# Designing a minibinder against bacterial inosine-5'-monophosphate dehydrogenase

Target sequence: MNVGHILKAKGADVFTLRPEVSLAEVVQVLAERRIGAIVLVDEAGRVAGIVSERDVVRVLAKFGAGVLEKPIGEAMTVKVKTCSSETAIEEVLAIMTKGRFRHLPVIDGGRLSGIVSIGDVVKTKIEEAEREAEQMREYIAAG

Starting binder: MDEEFINELDTMSKEGLIKAFKEYAKNKKSFAKILLIFVLLFIDDDDEDDIENAYKIALEYVKKYGNEEQLALIKELYEFFKKRRKEQ

Structure prediction before any mutation:
């Protein structure tokens, strides 16, 4: 299974903001939309990074509430880690584990195609295991 | 597993995840939710004792309430994560 299968099943909708927004604006969107991460996209349409609720909590704990008024790039280092629709879900899991990411933007042809979460990966792994077990039972029953 | 549950877990500390994991396993919650919390603990928690304890609890849950496919998946993911940590 690859990321493309996940996007086909869940949809490609992703919430984006410009990298120039303040940390406060990021917090407001995360809370209002009830989402765990926001993808930052610049004027050229390129992914500039991703900001999670956990990133926000870490920054606030370190620097205090005064940091809320700063642009996100001044408040924290925004790292860019992505995958493509052709990326295997096992590779996505490895990237998430190594970098401690719970979400990855999906880039195809240089453009944002969607977002994949650790929950999507876990759900897909469970579905794969159930499908494989069902196929084995059908094979045994036929044989 | 719905997006609201996934987002709820995204706000939890590691201590919150450990508590939720134990509560879900105790209350026969769905395997999908238990497995997700287990994976999140591997991502967030550097304490090997917490990881090994979570693995033990997950195995006991699946042996008691689950099936062979679920058991194999938990073992596969545990070995995957342990290999990755060893390479760190």
């Amino acid at each position: 299974m690859n990321v493309g299968h996940i996007l086909k099943a869940k949809g490609a909708d992703v919430f984006t903001l410009r990298p120039e927004v303040s940390l406060a604006e990021v917090v407001q969107v995360l809370a209002e939309r009830r989402i765990g991460a926001i993808v930052l996209v610049d004027e050229a349409g390129r992914v500039a990074g991703i900001v999670s609720e956990r990133d926000v909590v870490r920054v606030l704990a370190k620097f205090g509430a005064g940091v809320l008024e700063k642009p996100i790039g001044e408040a924290m280092t925004v790292k860019v880690k992505t995958c493509s629709s052709e990326t295997a879900i096992e590779e996505v899991l490895a990237i998430m584990t190594k970098g401690r990411f719970r979400h990855l933007p999906v880039i195809d042809g240089g453009r944002l195609s969607g977002i994949v979460s650790i929950g999507d990966v876990v759900k897909t792994k469970i579905e794969e295991a159930e499908r494989e077990a069902e196929q084995m039972r059908e094979y045994i029953a036929a044989g | 597993m719905d997006e609201e549950f996934i987002n709820e877990l995204d706000t939890m500390s590691k201590e919150g995840l450990i508590k939720a994991f134990k509560e879900y396993a105790k209350n026969k919650k769905s395997f999908a939710k238990i497995l997700l919390i287990f994976v999140l603990l591997f991502i967030d928690d550097d304490d090997e004792d917490d990881i090994e304890n979570a693995y033990k609890i997950a195995l006991e849950y699946v042996k008691k309430y689950g099936n062979e496919e679920q058991l194999a998946l938990i073992k596969e993911l545990y070995e995957f994560f342990k290999k990755r940590r060893k390479e760190q």

All structures and binding outcomes here are predictions from modelled complexes, not measurements.

## Design 1: Leu36Phe + Asp44His

Predicted affinity following Leu36Phe + Asp44His turns out far lower than for the starting binder, which remains the template, our best design so far. The binder's Leu36 packs against target Ile118, Gly119 and Val122, and its Asp44 forms salt bridges with target Arg54 and Arg102. The variant has no reliable pose, perhaps through added bulk or lost charge.

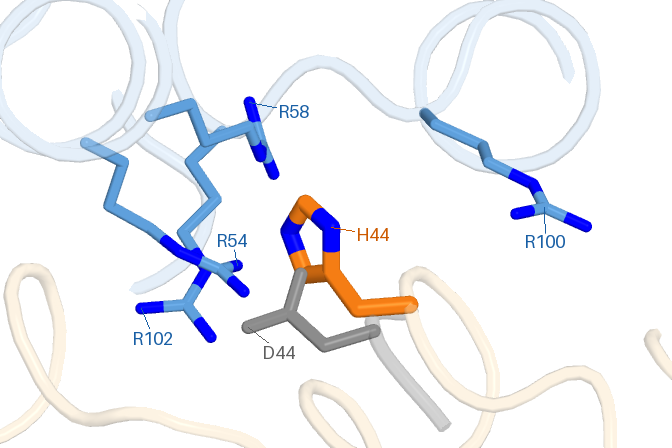
Asp44His beside target Arg54, Arg100 and Arg102, with the old side chain gray, the new one orange and target residues blue. In every panel, a dashed line is a polar contact in that particular model; the description keeps to bonds found in a majority of the models.

## Design 2: Ile6Gln + Asp10Glu

In silico, Ile6Gln + Asp10Glu should raise affinity greatly. In the binder's first helix, Ile6 merely rests on target Gly119, whereas Gln6 hydrogen-bonds to that backbone and to target His103 and Ser117. The longer Glu10 keeps the salt bridge to target Arg102 and also reaches Glu53 and Arg54. This polar patch seems to suit long polar side chains. Both swaps enter the template.

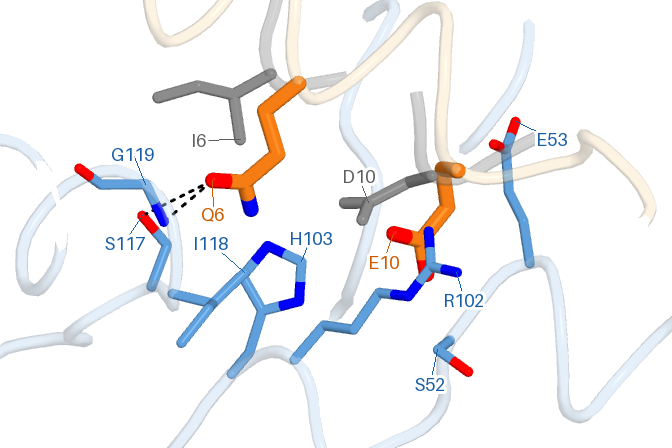
Ile6Gln and Asp10Glu near target Glu53, Arg102, His103, Ser117 and Gly119.

## Design 3: Ala32Lys + Leu35Arg + Ile43Phe

The modelled effect of Ala32Lys + Leu35Arg + Ile43Phe is much weaker engagement, with no dependable pose. In the template's third helix, Leu35 covers target Val122 and Ile126, Ala32 grazes them, and Ile43 lies against target Arg100 and Ile118. Charges facing hydrophobic surface are a plausible cause, as is crowding by the ring.

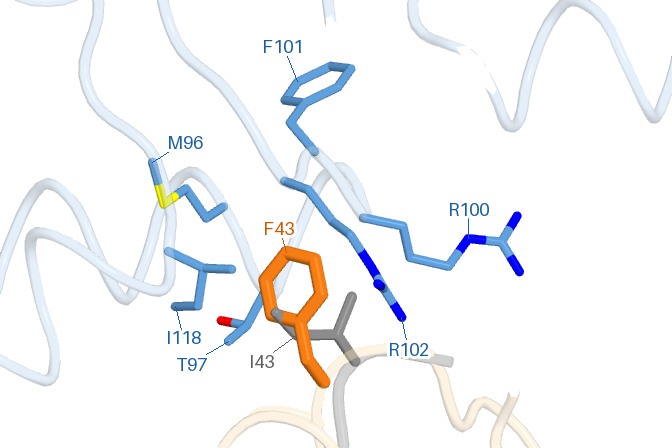
Ile43Phe beside target Met96, Arg100 and Ile118.

## Design 4: Glu76Leu + Phe80Ile

Computed affinity after Glu76Leu + Phe80Ile falls sharply. In the binder's fifth helix, Glu76 pairs with target Lys125, and Phe80 sits on target Leu93 and Ala94. Leucine cannot make that salt bridge, and isoleucine has less reach than the ring. Either could explain why no convincing complex forms.

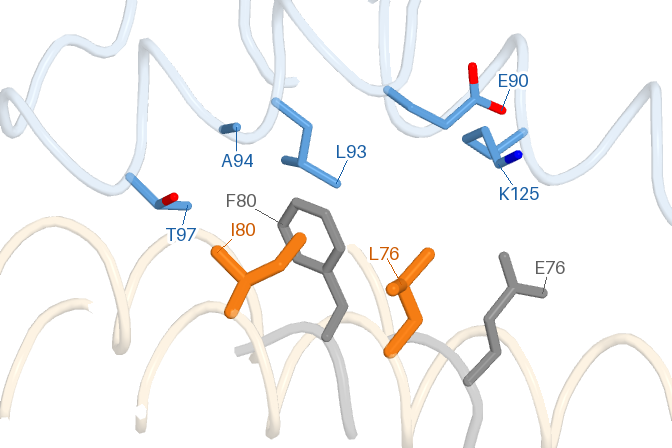
Glu76Leu and Phe80Ile near target Leu93, Ala94 and Lys125.

## Design 5: Leu17Ala + Asp44Glu + Glu76Thr

Leu17Ala + Asp44Glu + Glu76Thr is expected to lower affinity greatly, and the pose becomes uncertain. Binder position 44 keeps its charge, but Thr76 gives up the charge facing target Lys125. The binder's Leu17 only brushes target Arg102, so any harm from shrinking it may arise within the binder's own fold.

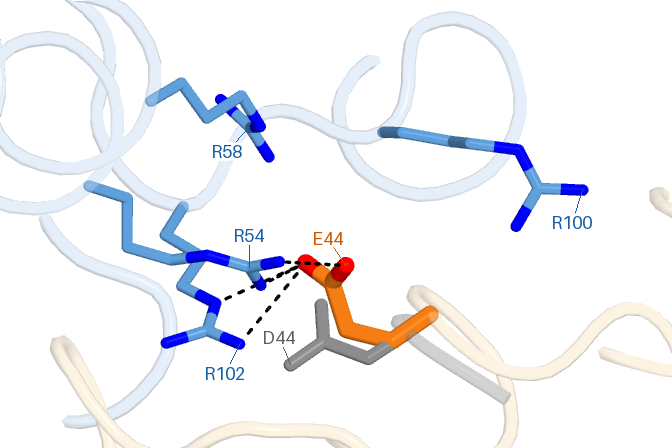
Asp44Glu beside target Arg54, Arg100 and Arg102.

## Design 6: Leu35Phe + Phe81Tyr

With Leu35Phe + Phe81Tyr, predicted engagement is greatly reduced. The binder's Phe35 covers target Val122 and Ile126 as leucine did, but neighbouring Leu36 loses target Ile118. Tyr81 lacks phenylalanine's steady contact with target Leu93 and Thr97, although other binder residues now reach Thr97. These mixed shifts hardly explain so large a drop.

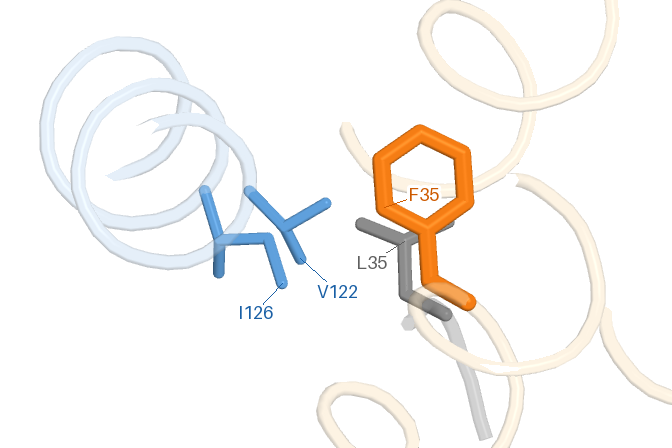
Leu35Phe beside target Val122 and Ile126.

## Design 7: Leu17Ala + Glu69Phe + Phe80Tyr

Modelled affinity following Leu17Ala + Glu69Phe + Phe80Tyr turns out far lower, without a trustworthy pose. The template's Glu69 touches target Ala133 and pairs with Arg137, which phenylalanine cannot do. Tyr80 adds a hydroxyl where the binder meets nonpolar target Leu93 and Ala94, and Leu17 is shortened again. The causes cannot be separated.

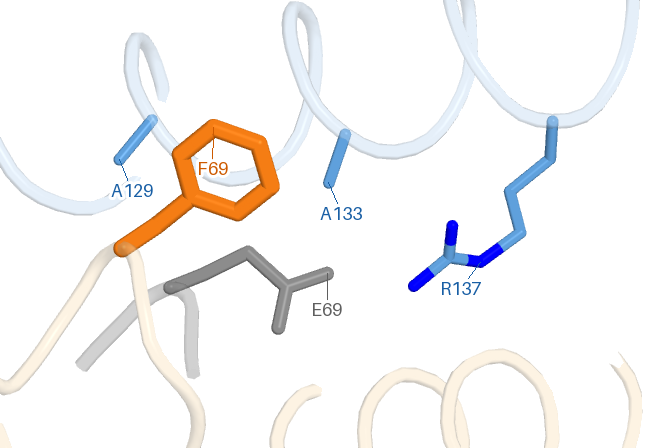
Glu69Phe near target Ala129, Ala133 and Arg137.

## Design 8: Asn7Arg + Thr11Asn + Asp44Glu

In silico, Asn7Arg + Thr11Asn + Asp44Glu should raise affinity. The binder's Arg7 trades a hydrogen bond to the backbone of target Arg34 for packing along Arg34, Ile35 and Gly36, plus a salt bridge to Glu53. Where binder Thr11 only touched target Glu53, Asn11 hydrogen-bonds to it and to the Arg54 backbone. Binder Glu44 keeps both salt bridges and adds packing on target Arg102.

Better polar pairing probably underlies the gain, and all three swaps join the template. Asp44Glu alone thus seems an unlikely cause of the drop in design 5.

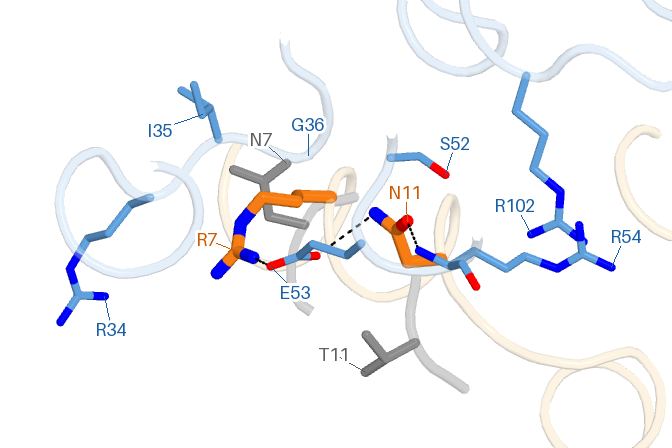
Asn7Arg and Thr11Asn near target Arg34, Ile35, Gly36, Glu53 and Arg54.

## Design 9: Glu4Asp + Glu44Arg

The computed effect of Glu4Asp + Glu44Arg is a steep loss of engagement, leaving no credible pose. Arginine at binder position 44 would face target Arg54 and Arg102, likely turning attraction into repulsion. The shorter Asp4 may also strain the binder's salt bridge to target Arg34.

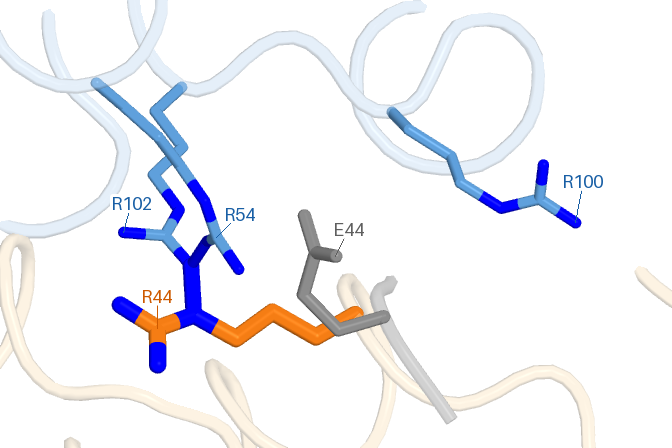
Glu44Arg beside target Arg54, Arg100 and Arg102.

## Design 10: Leu17Thr + Leu73Met + Phe80Asn

Predicted affinity after Leu17Thr + Leu73Met + Phe80Asn is much lower, and the binder finds no settled position. Met73 is a mild change to the binder's contact with target Lys125 and Ile126. The likelier causes are polar Asn80 facing target Leu93 and Ala94, or threonine replacing the binder's hydrophobic Leu17.

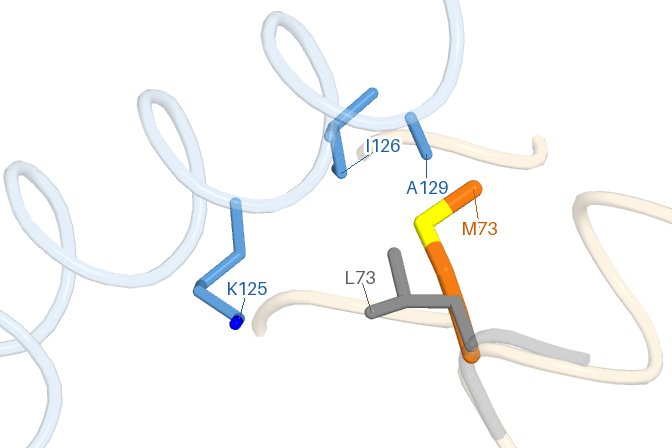
Leu73Met, laid onto the earlier design's pose, near target Lys125, Ile126 and Ala129.

## Design 11: Asn11Gln + Glu44Asp

Asn11Gln + Glu44Asp should lower affinity in the model. The binder's Gln11 bonds to the backbone of target Gly36, Glu53 and Arg54, but no longer to the Glu53 side chain, which also loses its salt bridge with binder Arg7. Binder Asp44 keeps its salt bridges and bonds to target Arg100, yet stops packing on Arg102. Side-chain length seems to matter even when the chemistry is unchanged.

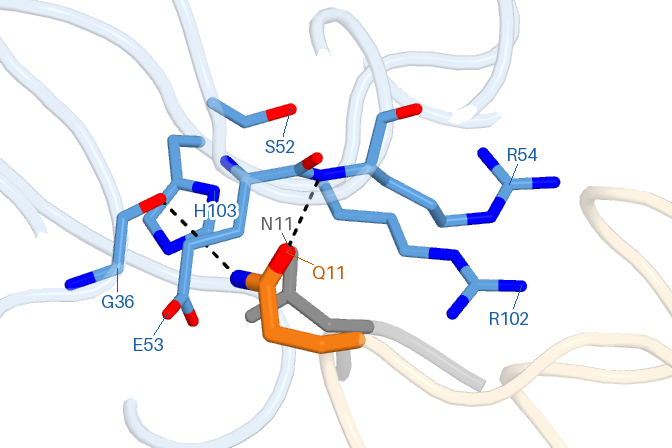
Asn11Gln near target Gly36, Glu53 and Arg54.

## Design 12: Ala32Phe + Glu44Tyr + Asp46Leu

Modelled engagement with Ala32Phe + Glu44Tyr + Asp46Leu is comparable to the template's. The binder's Phe32 spreads over target Gly119, Val122, Lys123 and Ile126, which alanine scarcely reached. Tyr44 exchanges its salt bridges for a hydrogen bond to target Arg102, and Leu46 gives up the pairing with target Arg100. New packing may offset the lost polar contacts. The template stands.

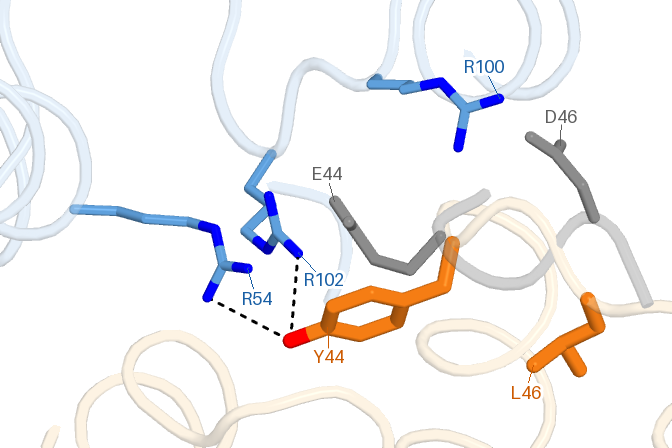
Glu44Tyr and Asp46Leu beside target Arg54, Arg100 and Arg102.

## Design 13: Glu69Ala + Phe81Ile

Computed affinity following Glu69Ala + Phe81Ile is essentially unchanged. The binder's Ala69 loses the salt bridge to target Arg137, and Ile81 only skims target Leu93 and Thr97. Binder Leu73, Leu77 and Arg84 pick up target Ala129, Lys125 and Thr97 respectively, perhaps compensating. Neither original contact looks essential, though neither swap is kept.

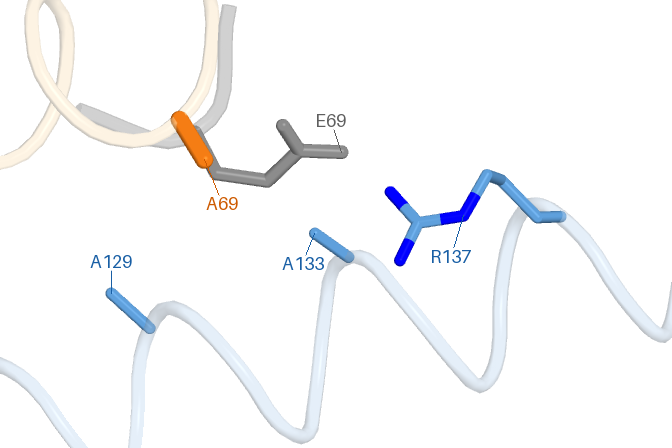
Glu69Ala near target Ala129, Ala133 and Arg137.

## Design 14: Leu36Arg + Phe80Arg

In silico, Leu36Arg + Phe80Arg should cut affinity severely, and no reliable complex emerges. Both swaps put charge where the binder covered nonpolar surface: target Ile118, Gly119 and Val122 for position 36, and target Leu93 and Ala94 for position 80. Burying arginine there is probably costly.

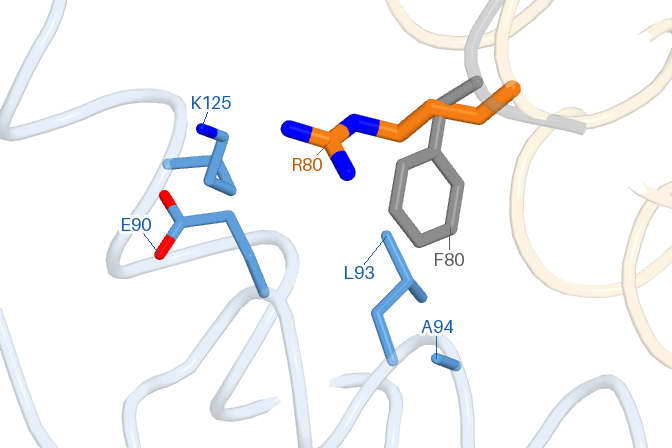
Phe80Arg, laid onto the earlier design's pose, near target Glu90, Leu93 and Ala94.

## Design 15: Arg7Asn + Met12Asp

The predicted effect of Arg7Asn + Met12Asp is far poorer engagement, with the pose in doubt. Reverting binder Arg7 removes the charge that pairs with target Glu53, but earlier templates docked with Asn7. Suspicion therefore falls on the binder's loop residue Met12. Its hydrogen bond to target Arg102 uses the backbone, so aspartate may act by disturbing the loop.

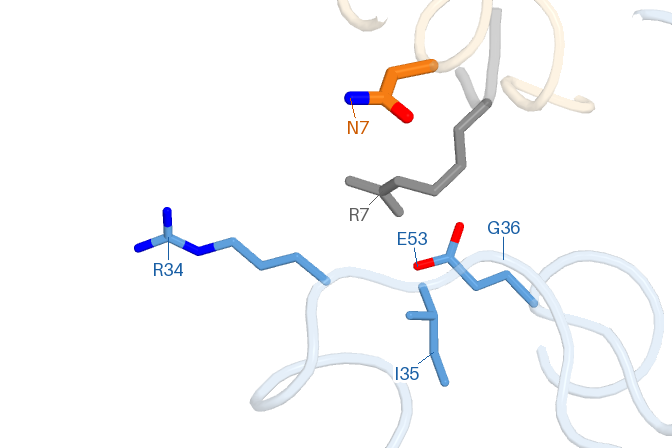
Arg7Asn near target Arg34, Ile35, Gly36 and Glu53.

## Design 16: Leu40Tyr + Ile43Phe

Modelled affinity after Leu40Tyr + Ile43Phe turns out far lower. The binder's Tyr40 still meets target Arg102 and Ile118, and Phe43 adds target Met96 and Thr97 to isoleucine's contacts. However, binder Glu10 loses target Ser117, Ile118 and Gly119, and binder Arg85 approaches the like-charged target Arg100. The larger rings may shift the binder unfavourably despite touching more.

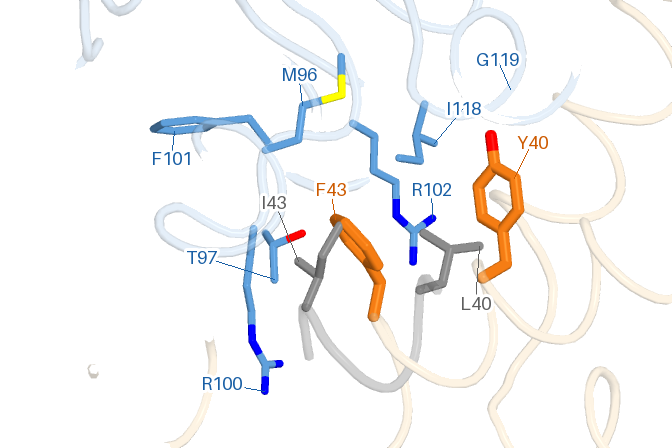
Leu40Tyr and Ile43Phe near target Met96, Thr97, Arg100, Arg102 and Ile118.

## Design 17: Glu69Ala + Arg84Val

Glu69Ala + Arg84Val is expected to raise affinity. The binder's Ala69 again gives up target Arg137. Where binder Arg84 touched only target Ala94, Val84 packs on Ala94, Thr97 and Lys98, and binder Gln88 gains a hydrogen bond to the Lys98 backbone. A compact, uncharged residue may sit better beside that lysine, though neither swap is tested alone. Both are kept.

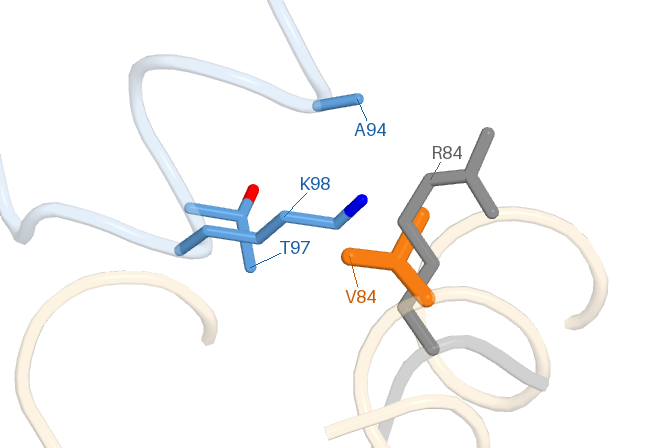
Arg84Val beside target Ala94, Thr97 and Lys98.

## The best design

Design 17 is the overall best, predicted to bind far better than the start. It carries Ile6Gln + Asn7Arg + Asp10Glu + Thr11Asn + Asp44Glu + Glu69Ala + Arg84Val.

Final binder: MDEEFQRELENMSKEGLIKAFKEYAKNKKSFAKILLIFVLLFIEDDDEDDIENAYKIALEYVKKYGNEAQLALIKELYEFFKKVRKEQ

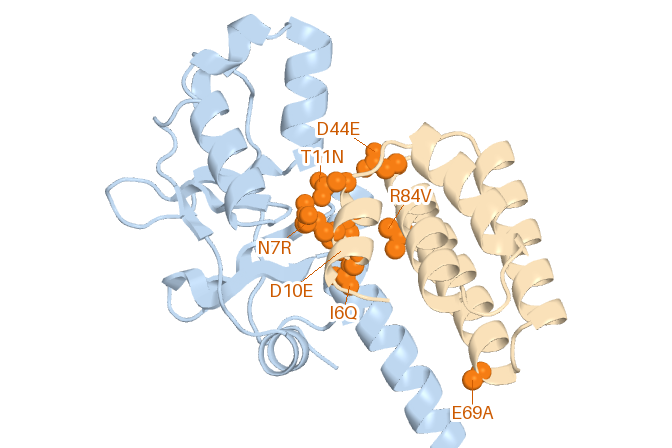
The whole final complex, with the target pale blue, the binder pale orange and side chains that differ from the start as orange spheres.

## What this target wants

The predictions favor a polar first helix on the binder: Gln6 and Glu10 bonding around target Ser117, Gly119 and Asp120, and Arg7 and Asn11 engaging target Glu53. Acids suit binder positions 4, 44, 46 and 76, opposite the target's arginines and Lys125, although those at 44 and 46 appear replaceable when packing is added elsewhere.

They also favor aliphatic side chains at binder positions 35, 36, 39, 40 and 43, over target Ile118, Val122 and Ile126. Further along the binder, Leu73 covers target Lys125 and Ile126, Phe80 covers Leu93 and Ala94, and compact Val84 fits against Thr97 and Lys98. Position 69 needs no charge.

Avoid positive charge at binder position 44 or on the hydrophobic face, rings at 35, 36, 40 and 43, and replacement of Leu17, Met12 or Phe80. Each accompanies a large predicted loss, but always alongside other swaps, so individual blame remains an inference.